Target: ATP-dependent Clp protease adapter protein ClpS, from Mycobacteriales.

Target sequence: MSSPSAPLATPDVELDVHTLSSENLPWLCIVWDDPVNLMSYVTYVFQTVLGFSKKRATELMMQVHTEGKAVVSSGEKDKVEGDVKKLHTAGLWATMQQAG

Starting nanobody, numbered sequentially: EVQLVESGGGLVQPGGSLRLSCTTSTSSYIILEMGWYRQAPGKQRELVASITKFGRTRYADSMKGRFTISRDNARNTVFLEMNNLTTEDTAVYYCNADLRDESYIAYEYWGQGTQVTVSS

Co-folded model of the target and the binder:
């Protein structure tokens, strides 16, 4: 249910830009689908590591499951780098890339 | 740098089959996902099929059942088998890949495209 009711990039970025210029566009943390991790474990990690409500963590986990990946955080490079490292420590496949 | 090389396009009659391949020229990046998009003249580029590092596939609804994506990890190659082709499948087909470096930064790459033409 990701396509029409929950567009891929926009719902979680209410603070994503902080008045950035084009060369300082925010970084994105992306979690990729992984057959080893249970859906309930992924949801748990999104709640405990990234601070999401159970509802929002479940929505993001379902996006990972159905679409293969989801953006789970955004912001300055150092913040996103930290989120990627925490997700790796929890055993999830996470990467980062700059928006644009 | 990374390059994606497509092959297998060409002219085929309606009802025919074609097999596209795309090889990614990298030894240092990990391939997270590869896939095929297509663009017909005057239309937007659209997803055809994709496959993740772990083998999970996705297909656009209109291609379901006719097209099959698969991969050969040893050769960093993805294949698209296209069956029961129609003139509506005429387009340039582009390989796409999401790759990850040692710092977990992901990059998106596109091939140059290979023409598929379905006509009598």
């Amino acid at each position: 249910m990701s396509s029409p009711s929950a567009p891929l990039a926009t719902p979680d970025v209410e603070l994503d830009v902080h008045t950035l210029s084009s060369e300082n566009l925010p970084w994105l943390c992306i979690v990729w689908d992984d057959p080893v991790n249970l859906m309930s474990y992924v949801t748990y990690v999104f709640q405990t590591v990234l601070g999401f409500s159970k509802k929002r963590a479940t929505e993001l986990m379902m996006q990972v499951h159905t679409e293969g990946k989801a953006v789970v955080s955004s912001g300055e490079k150092d913040k996103v780098e930290g989120d990627v490292k925490k997700l790796h420590t929890a055993g999830l496949w996470a990467t980062m890339q700059q928006a644009g | 740098e990374v390059q994606l090389v497509e092959s297998g396009g060409g002219l085929v009659q309606p009802g025919g089959s074609l097999r596209l391949s795309c090889t990614t020229s990298t030894s240092s990046y990990i391939i997270l996902e590869m896939g095929w998009y297509r663009q017909a003249p005057g239309k937007q580029r659209e997803l055809v099929a994709s496959i993740t590092k772990f083998g999970r596939t996705r297909y656009a609804d209109s291609m379901k059942g006719r097209f099959t994506i698969s991969r050969d990890n040893a050769r960093n190659t993805v294949f698209l088998e296209m069956n029961n082709l129609t003139t509506e499948d005429t387009a340039v087909y582009y390989c796409n890949a999401d790759l990850r470096d040692e710092s977990y930064i992901a990059y998106e790459y596109w091939g140059q495209g290979t023409q598929v033409t379905v006509s009598s």

All structures and binding changes here are computed predictions, not measurements.

The first mutant combines K53→F in CDR2 with Y104→W in CDR3. It is predicted to bind less tightly than the reference, the best design so far and initially the starting nanobody. In the reference, K53 touches target W93, while Y104 meets target V84 and H88 and hydrogen-bonds to M96, backbone to backbone. The larger rings may fit poorly, but the mutant cannot be placed reliably.

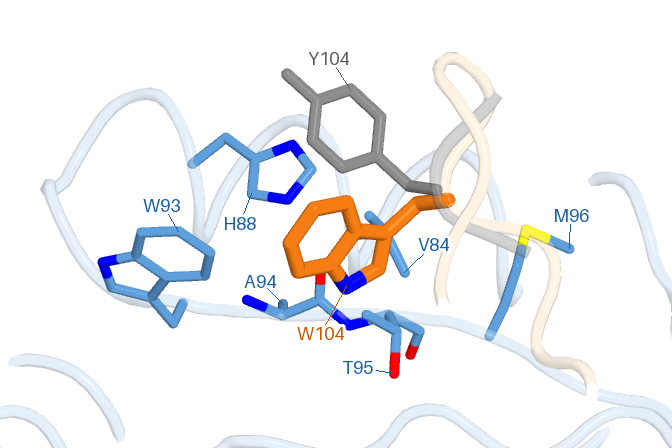
Y104→W laid onto the reference pose near target V84, H88 and M96, with the old side chain gray, the new one orange and target residues blue. Dashes in these pictures mark polar contacts in a single prediction; some don't hold up in repeat predictions, and the text doesn't count them.

The K53→R, Y104→Q form is expected to perform on a par with the reference. R53 still touches target W93, and Q104 keeps V84 and the M96 backbone bond but loses H88. Binder L32 gains target T95, while binder R58 loses its bond to the E67 backbone. These shifts may roughly cancel.

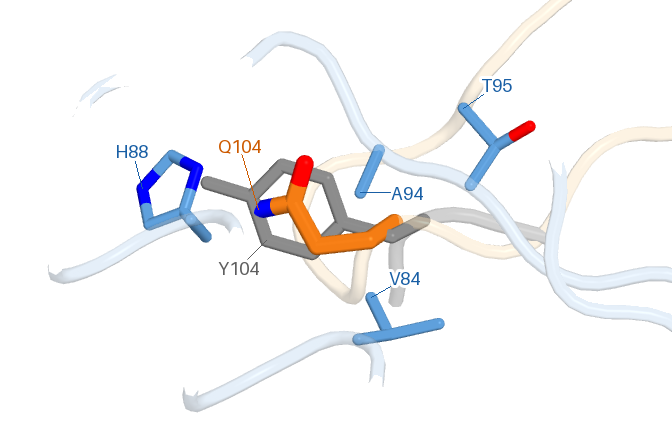
Y104→Q beside target V84 and H88.

If E33→P in CDR1 and R56→L in CDR2 are tested together, they should come out far behind the reference. Binder E33 only grazes target W32, but R56 forms a salt bridge with target D33 and a hydrogen bond to H65. Leucine can make neither, and proline may strain the loop. The mutant's placement is uncertain.

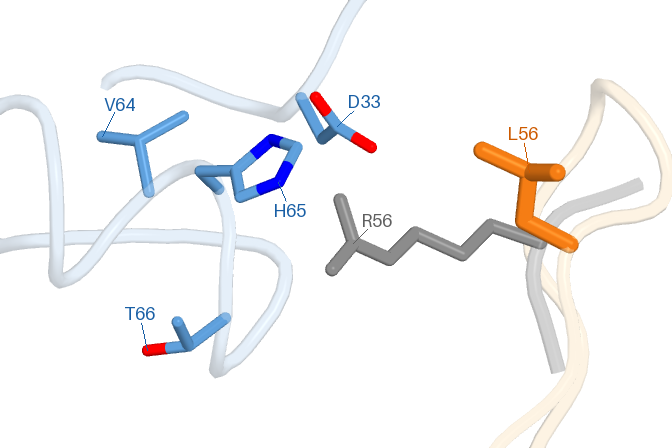
R56→L laid onto the reference pose near target D33 and H65.

When R56→H and Y104→Q are introduced, the modelled complex is weaker. No dependable pose emerges. Q104 is tolerated alongside R53, so suspicion falls on histidine, which is shorter than arginine and mostly uncharged, a poorer partner for target D33.

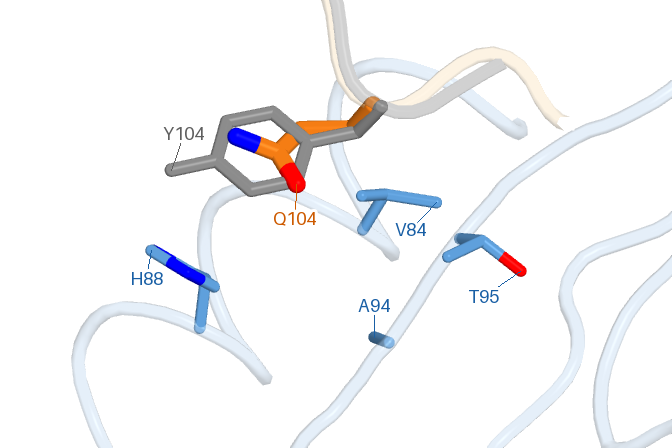
Y104→Q near target V84, H88 and T95.

For L32→I in CDR1, predicted affinity shows no real departure from the reference. Both isomers lie against target W32 and W93, consistent with a hydrophobic patch that accepts either shape. Binder R56 loses its bond to target H65, and binder D98 its salt bridge to target K69, at no apparent net cost.

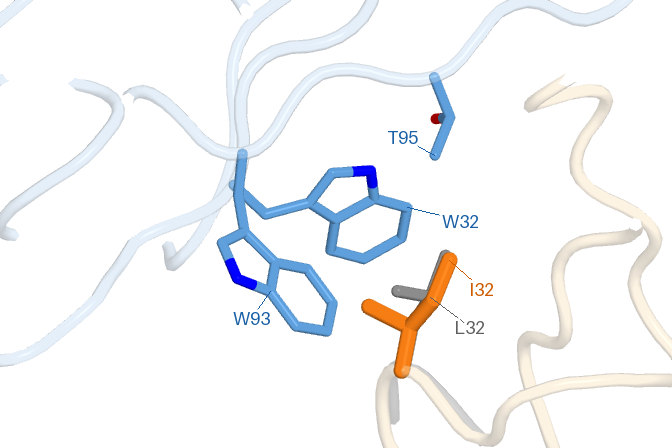
L32→I beside target W32 and W93.

The A106→W mutant, altered in CDR3, is predicted to bind less tightly than the reference. A106 rests against target T95 and shares a backbone hydrogen bond with M96. An indole may be too bulky so near the target strand, though the pose is too uncertain to confirm it.

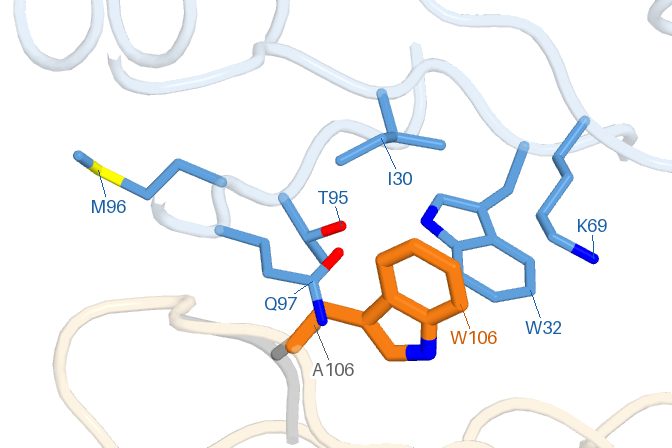
A106→W near target W32, T95 and M96.

The R56→W, I105→G form is expected to perform far worse than the reference. It gives up both the charge facing target D33 and the CDR3 side chain touching target W27. Either loss could matter, and the binding mode is unresolved.

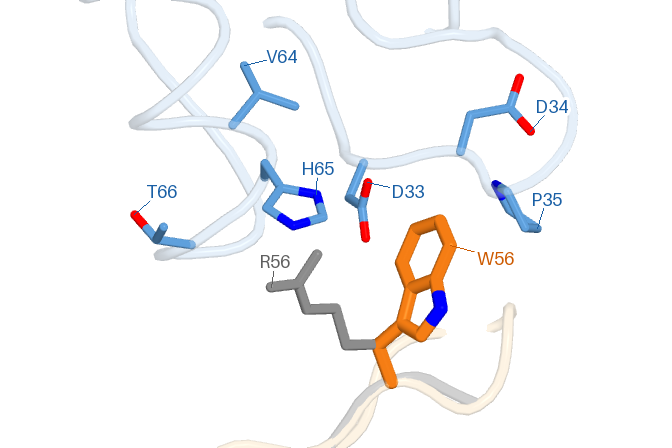
R56→W laid onto the reference pose near target D33 and H65.

With K53→D and Y104→N, the mutant should come out far behind the reference. It finds no reliable placement. Aspartate brings negative charge toward a region holding target D33 and D34, and asparagine offers less surface than tyrosine to V84 and H88. Both are plausible costs.

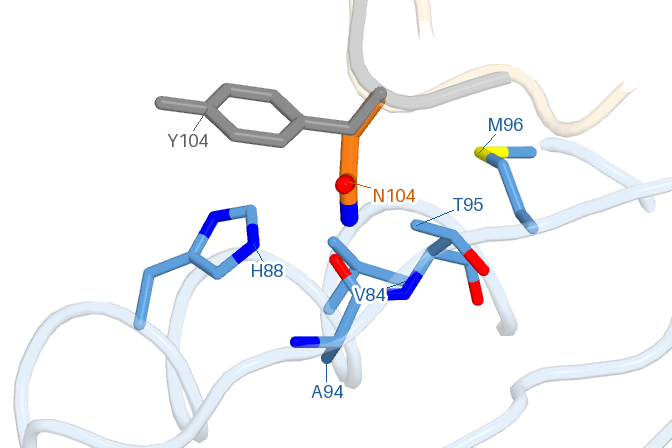
Y104→N laid onto the reference pose near target V84 and H88.

When L32→E and I105→V are introduced, the modelled complex is much weaker. Its geometry is uncertain, but glutamate would put a charge against target W32 and W93, where leucine fits, and valine shortens the side chain facing target W27.

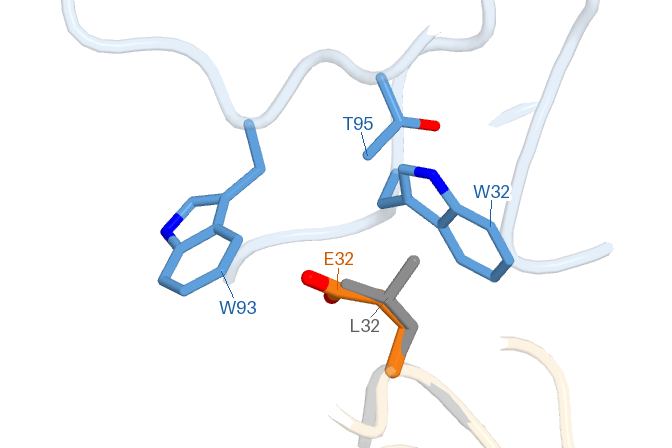
L32→E laid onto the reference pose near target W32 and W93.

For K53→A with F54→W, both in CDR2, predicted affinity improves on the reference. W54 keeps phenylalanine's contacts with target D34, P35 and W93 and adds D33. A53 makes no lasting contact, and binder L32 also leaves W93. A broader ring over this loop may explain the gain, but removing lysine could contribute. Both replacements enter the reference.

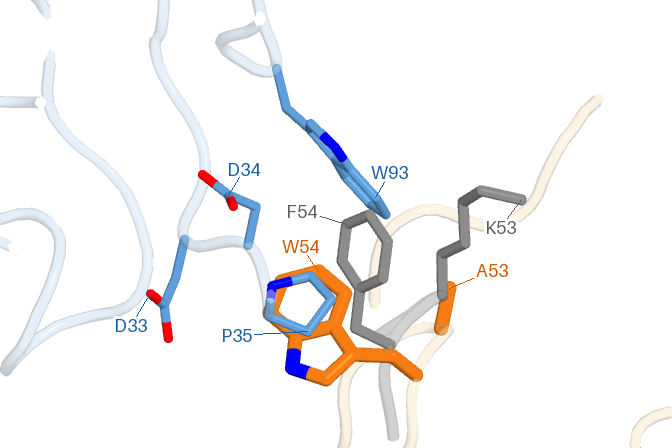
F54→W and K53→A near target D33, D34, P35 and W93.

The I105→V mutant is predicted to bind less tightly than this new reference. Valine still touches target W27 and adds M96, so the contacts do not explain the decline. Isoleucine's extra carbon may simply fit better.

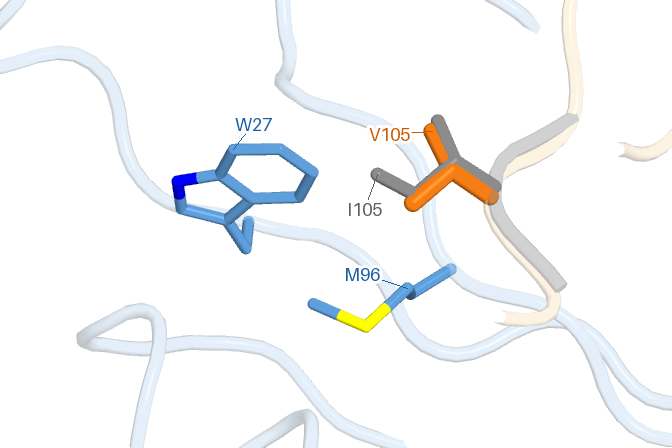
I105→V beside target W27 and M96.

The form carrying L32→I and, in CDR3, S103→V is expected to perform better than the reference. I32 touches target W32 as leucine does, and neither residue at 103 holds a target contact, leaving the gain unexplained. L32→I alone is neutral in the starting design, which hints at an indirect role for V103, but the background differs. Both are carried forward.

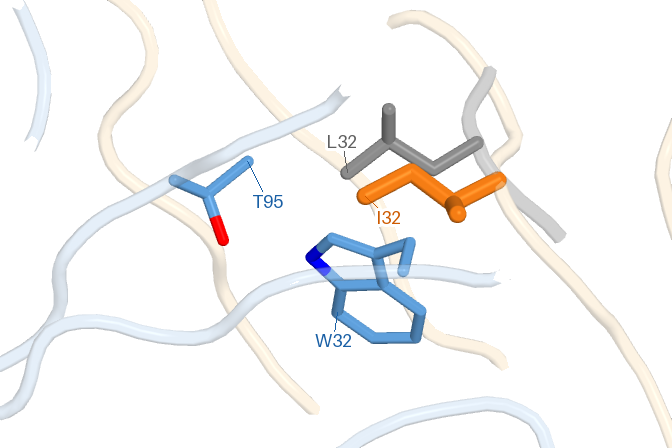
L32→I beside target W32 and T95.

If W54→I and R56→Q are tested together, they should come out far behind the reference. The mutant cannot be positioned with confidence. It lacks both the ring covering target D33 to P35 and the charge pairing with D33, so their costs cannot be separated.

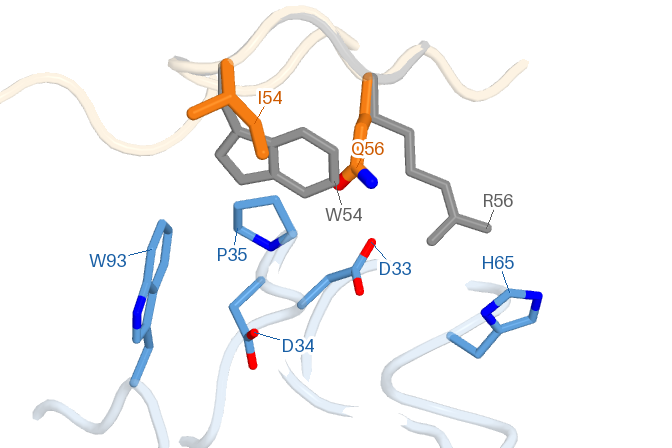
W54→I and R56→Q laid onto the reference pose near target D33, P35, H65 and W93.

When R56→G and Y104→I are introduced, the modelled complex is much weaker. No pose is trustworthy. Glycine cannot reach target D33 or the H65 backbone as arginine does, and isoleucine may match target H88 less well than tyrosine.

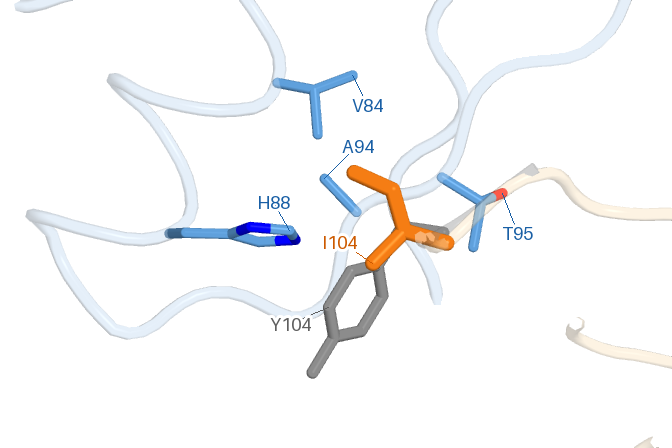
Y104→I laid onto the reference pose near target V84 and H88.

For R56→V with Y104→F, predicted affinity shows a large decline from the reference. The pose is again unsettled. Phenylalanine keeps a ring for target H88 and drops only a hydroxyl, so losing the salt bridge to target D33 seems the likelier cause.

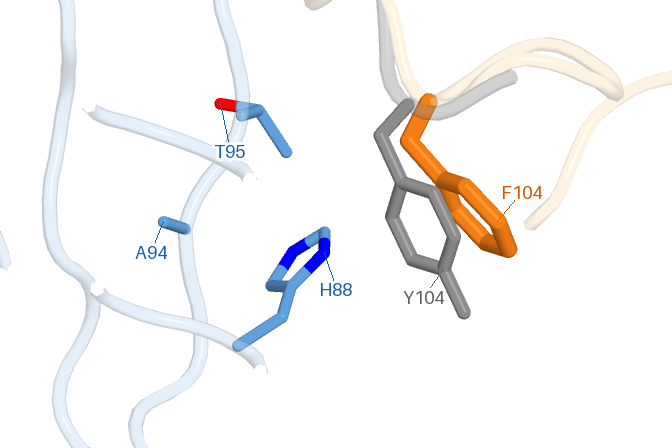
Y104→F laid onto the reference pose near target H88 and T95.

The D98→Q mutant, altered in CDR3, is predicted to bind more tightly than the reference. Glutamine keeps the contact with target W32 but gives up the salt bridge to K69, while binder I105 regains contact with target W27. A neutral amide may be easier to bury beside tryptophan than a carboxylate. Q98 joins the reference.

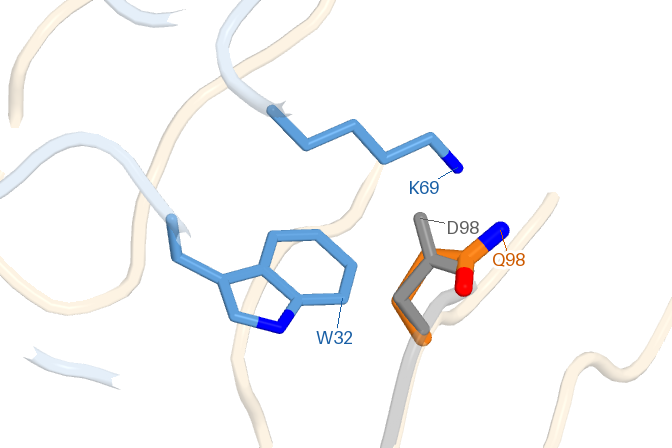
D98→Q beside target W32 and K69.

The Y104→G form is expected to perform far worse than the reference. The backbone bond to target M96 survives, but the H88 contact goes and the pose shifts. Binder R58 loses its salt bridge to target D33 and its bonds to the H65 and T66 backbones. New contacts from binder I30 to target W93, and from binder E33 and W54 to target W32, apparently do not compensate. A side chain at 104 seems to steady the whole interface.

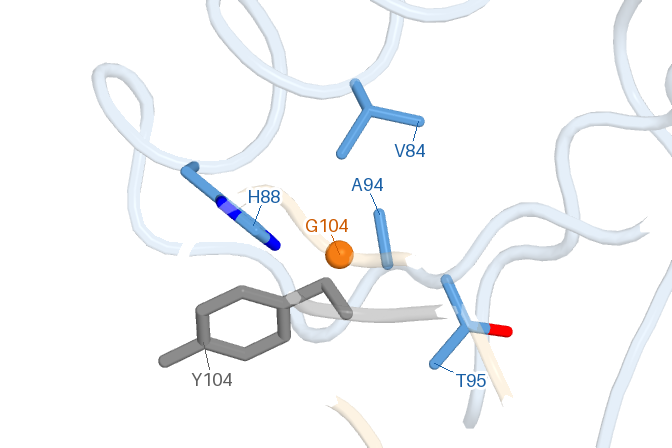
Y104→G near target V84 and H88.

If W54→L is tested, it should come out far behind the reference. Leucine keeps only target P35, losing D33, D34 and W93, although binder I32 picks up target W93 and binder E33 touches target W32. This single replacement suggests that the loop needs a broad aromatic face, beyond mere hydrophobicity.

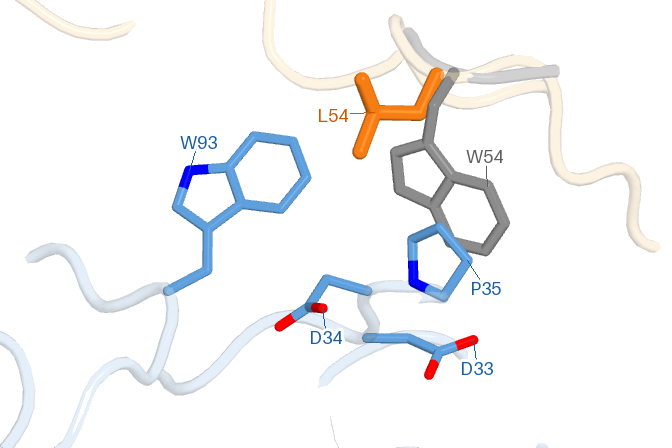
W54→L near target D33, D34, P35 and W93.

When I105→Y and A106→T are introduced, the modelled complex is much weaker. Y105 keeps target W27 and adds K77 and M96. T106 retains the M96 backbone bond, hydrogen-bonds to T95 and touches target W32 and Q97. Binder Y104 also reaches target E81 and V84. These added contacts do not explain the decline, though crowding along the strand is possible.

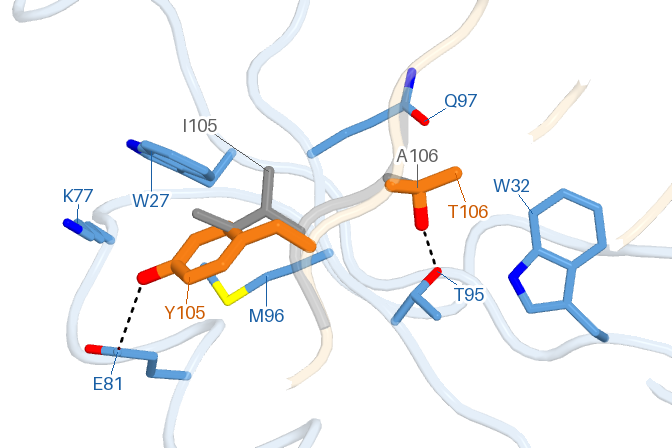
I105→Y and A106→T near target W27, K77, T95 and M96.

The best design overall carries L32→I, K53→A, F54→W, D98→Q and S103→V. It has a confidently modelled interface and is predicted to bind far better than the starting nanobody.

Final sequence: EVQLVESGGGLVQPGGSLRLSCTTSTSSYIIIEMGWYRQAPGKQRELVASITAWGRTRYADSMKGRFTISRDNARNTVFLEMNNLTTEDTAVYYCNAQLRDEVYIAYEYWGQGTQVTVSS

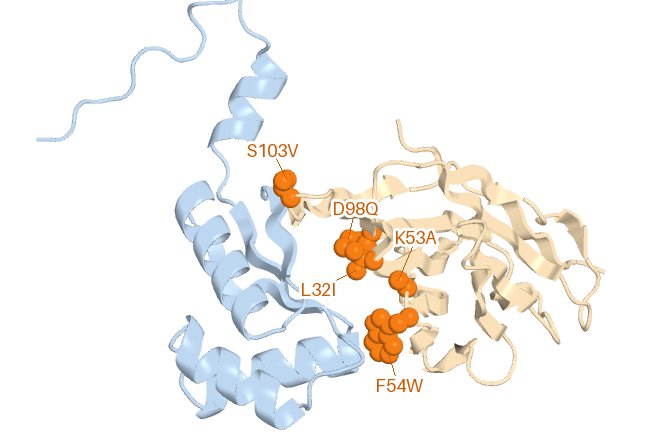
The final complex, target pale blue and binder pale orange, with side chains that differ from the start as orange spheres.

Against ClpS, the predictions favor a large aromatic at binder position 54, covering target D33, D34, P35 and W93. They favor arginines at 56 and 58, pairing with target D33 and bonding to the backbone around H65. Every mutant lacking R56 fares worse, although each also carries another replacement. Near target W32, they favor an aliphatic residue at 32 and glutamine over aspartate at 98.

In CDR3, the favored arrangement has binder 104 and 106 bonded to the target M96 backbone, with R100 against target T95. It keeps a substantial side chain such as tyrosine at 104, isoleucine at 105 against target W27, and a small alanine at 106. A53 and V103 accompany gains without steady contacts of their own. The predictions argue against glycine at 104, leucine at 54, valine at 105 and bulk at 106, and, from paired replacements only, against acidic residues at 32 or 53.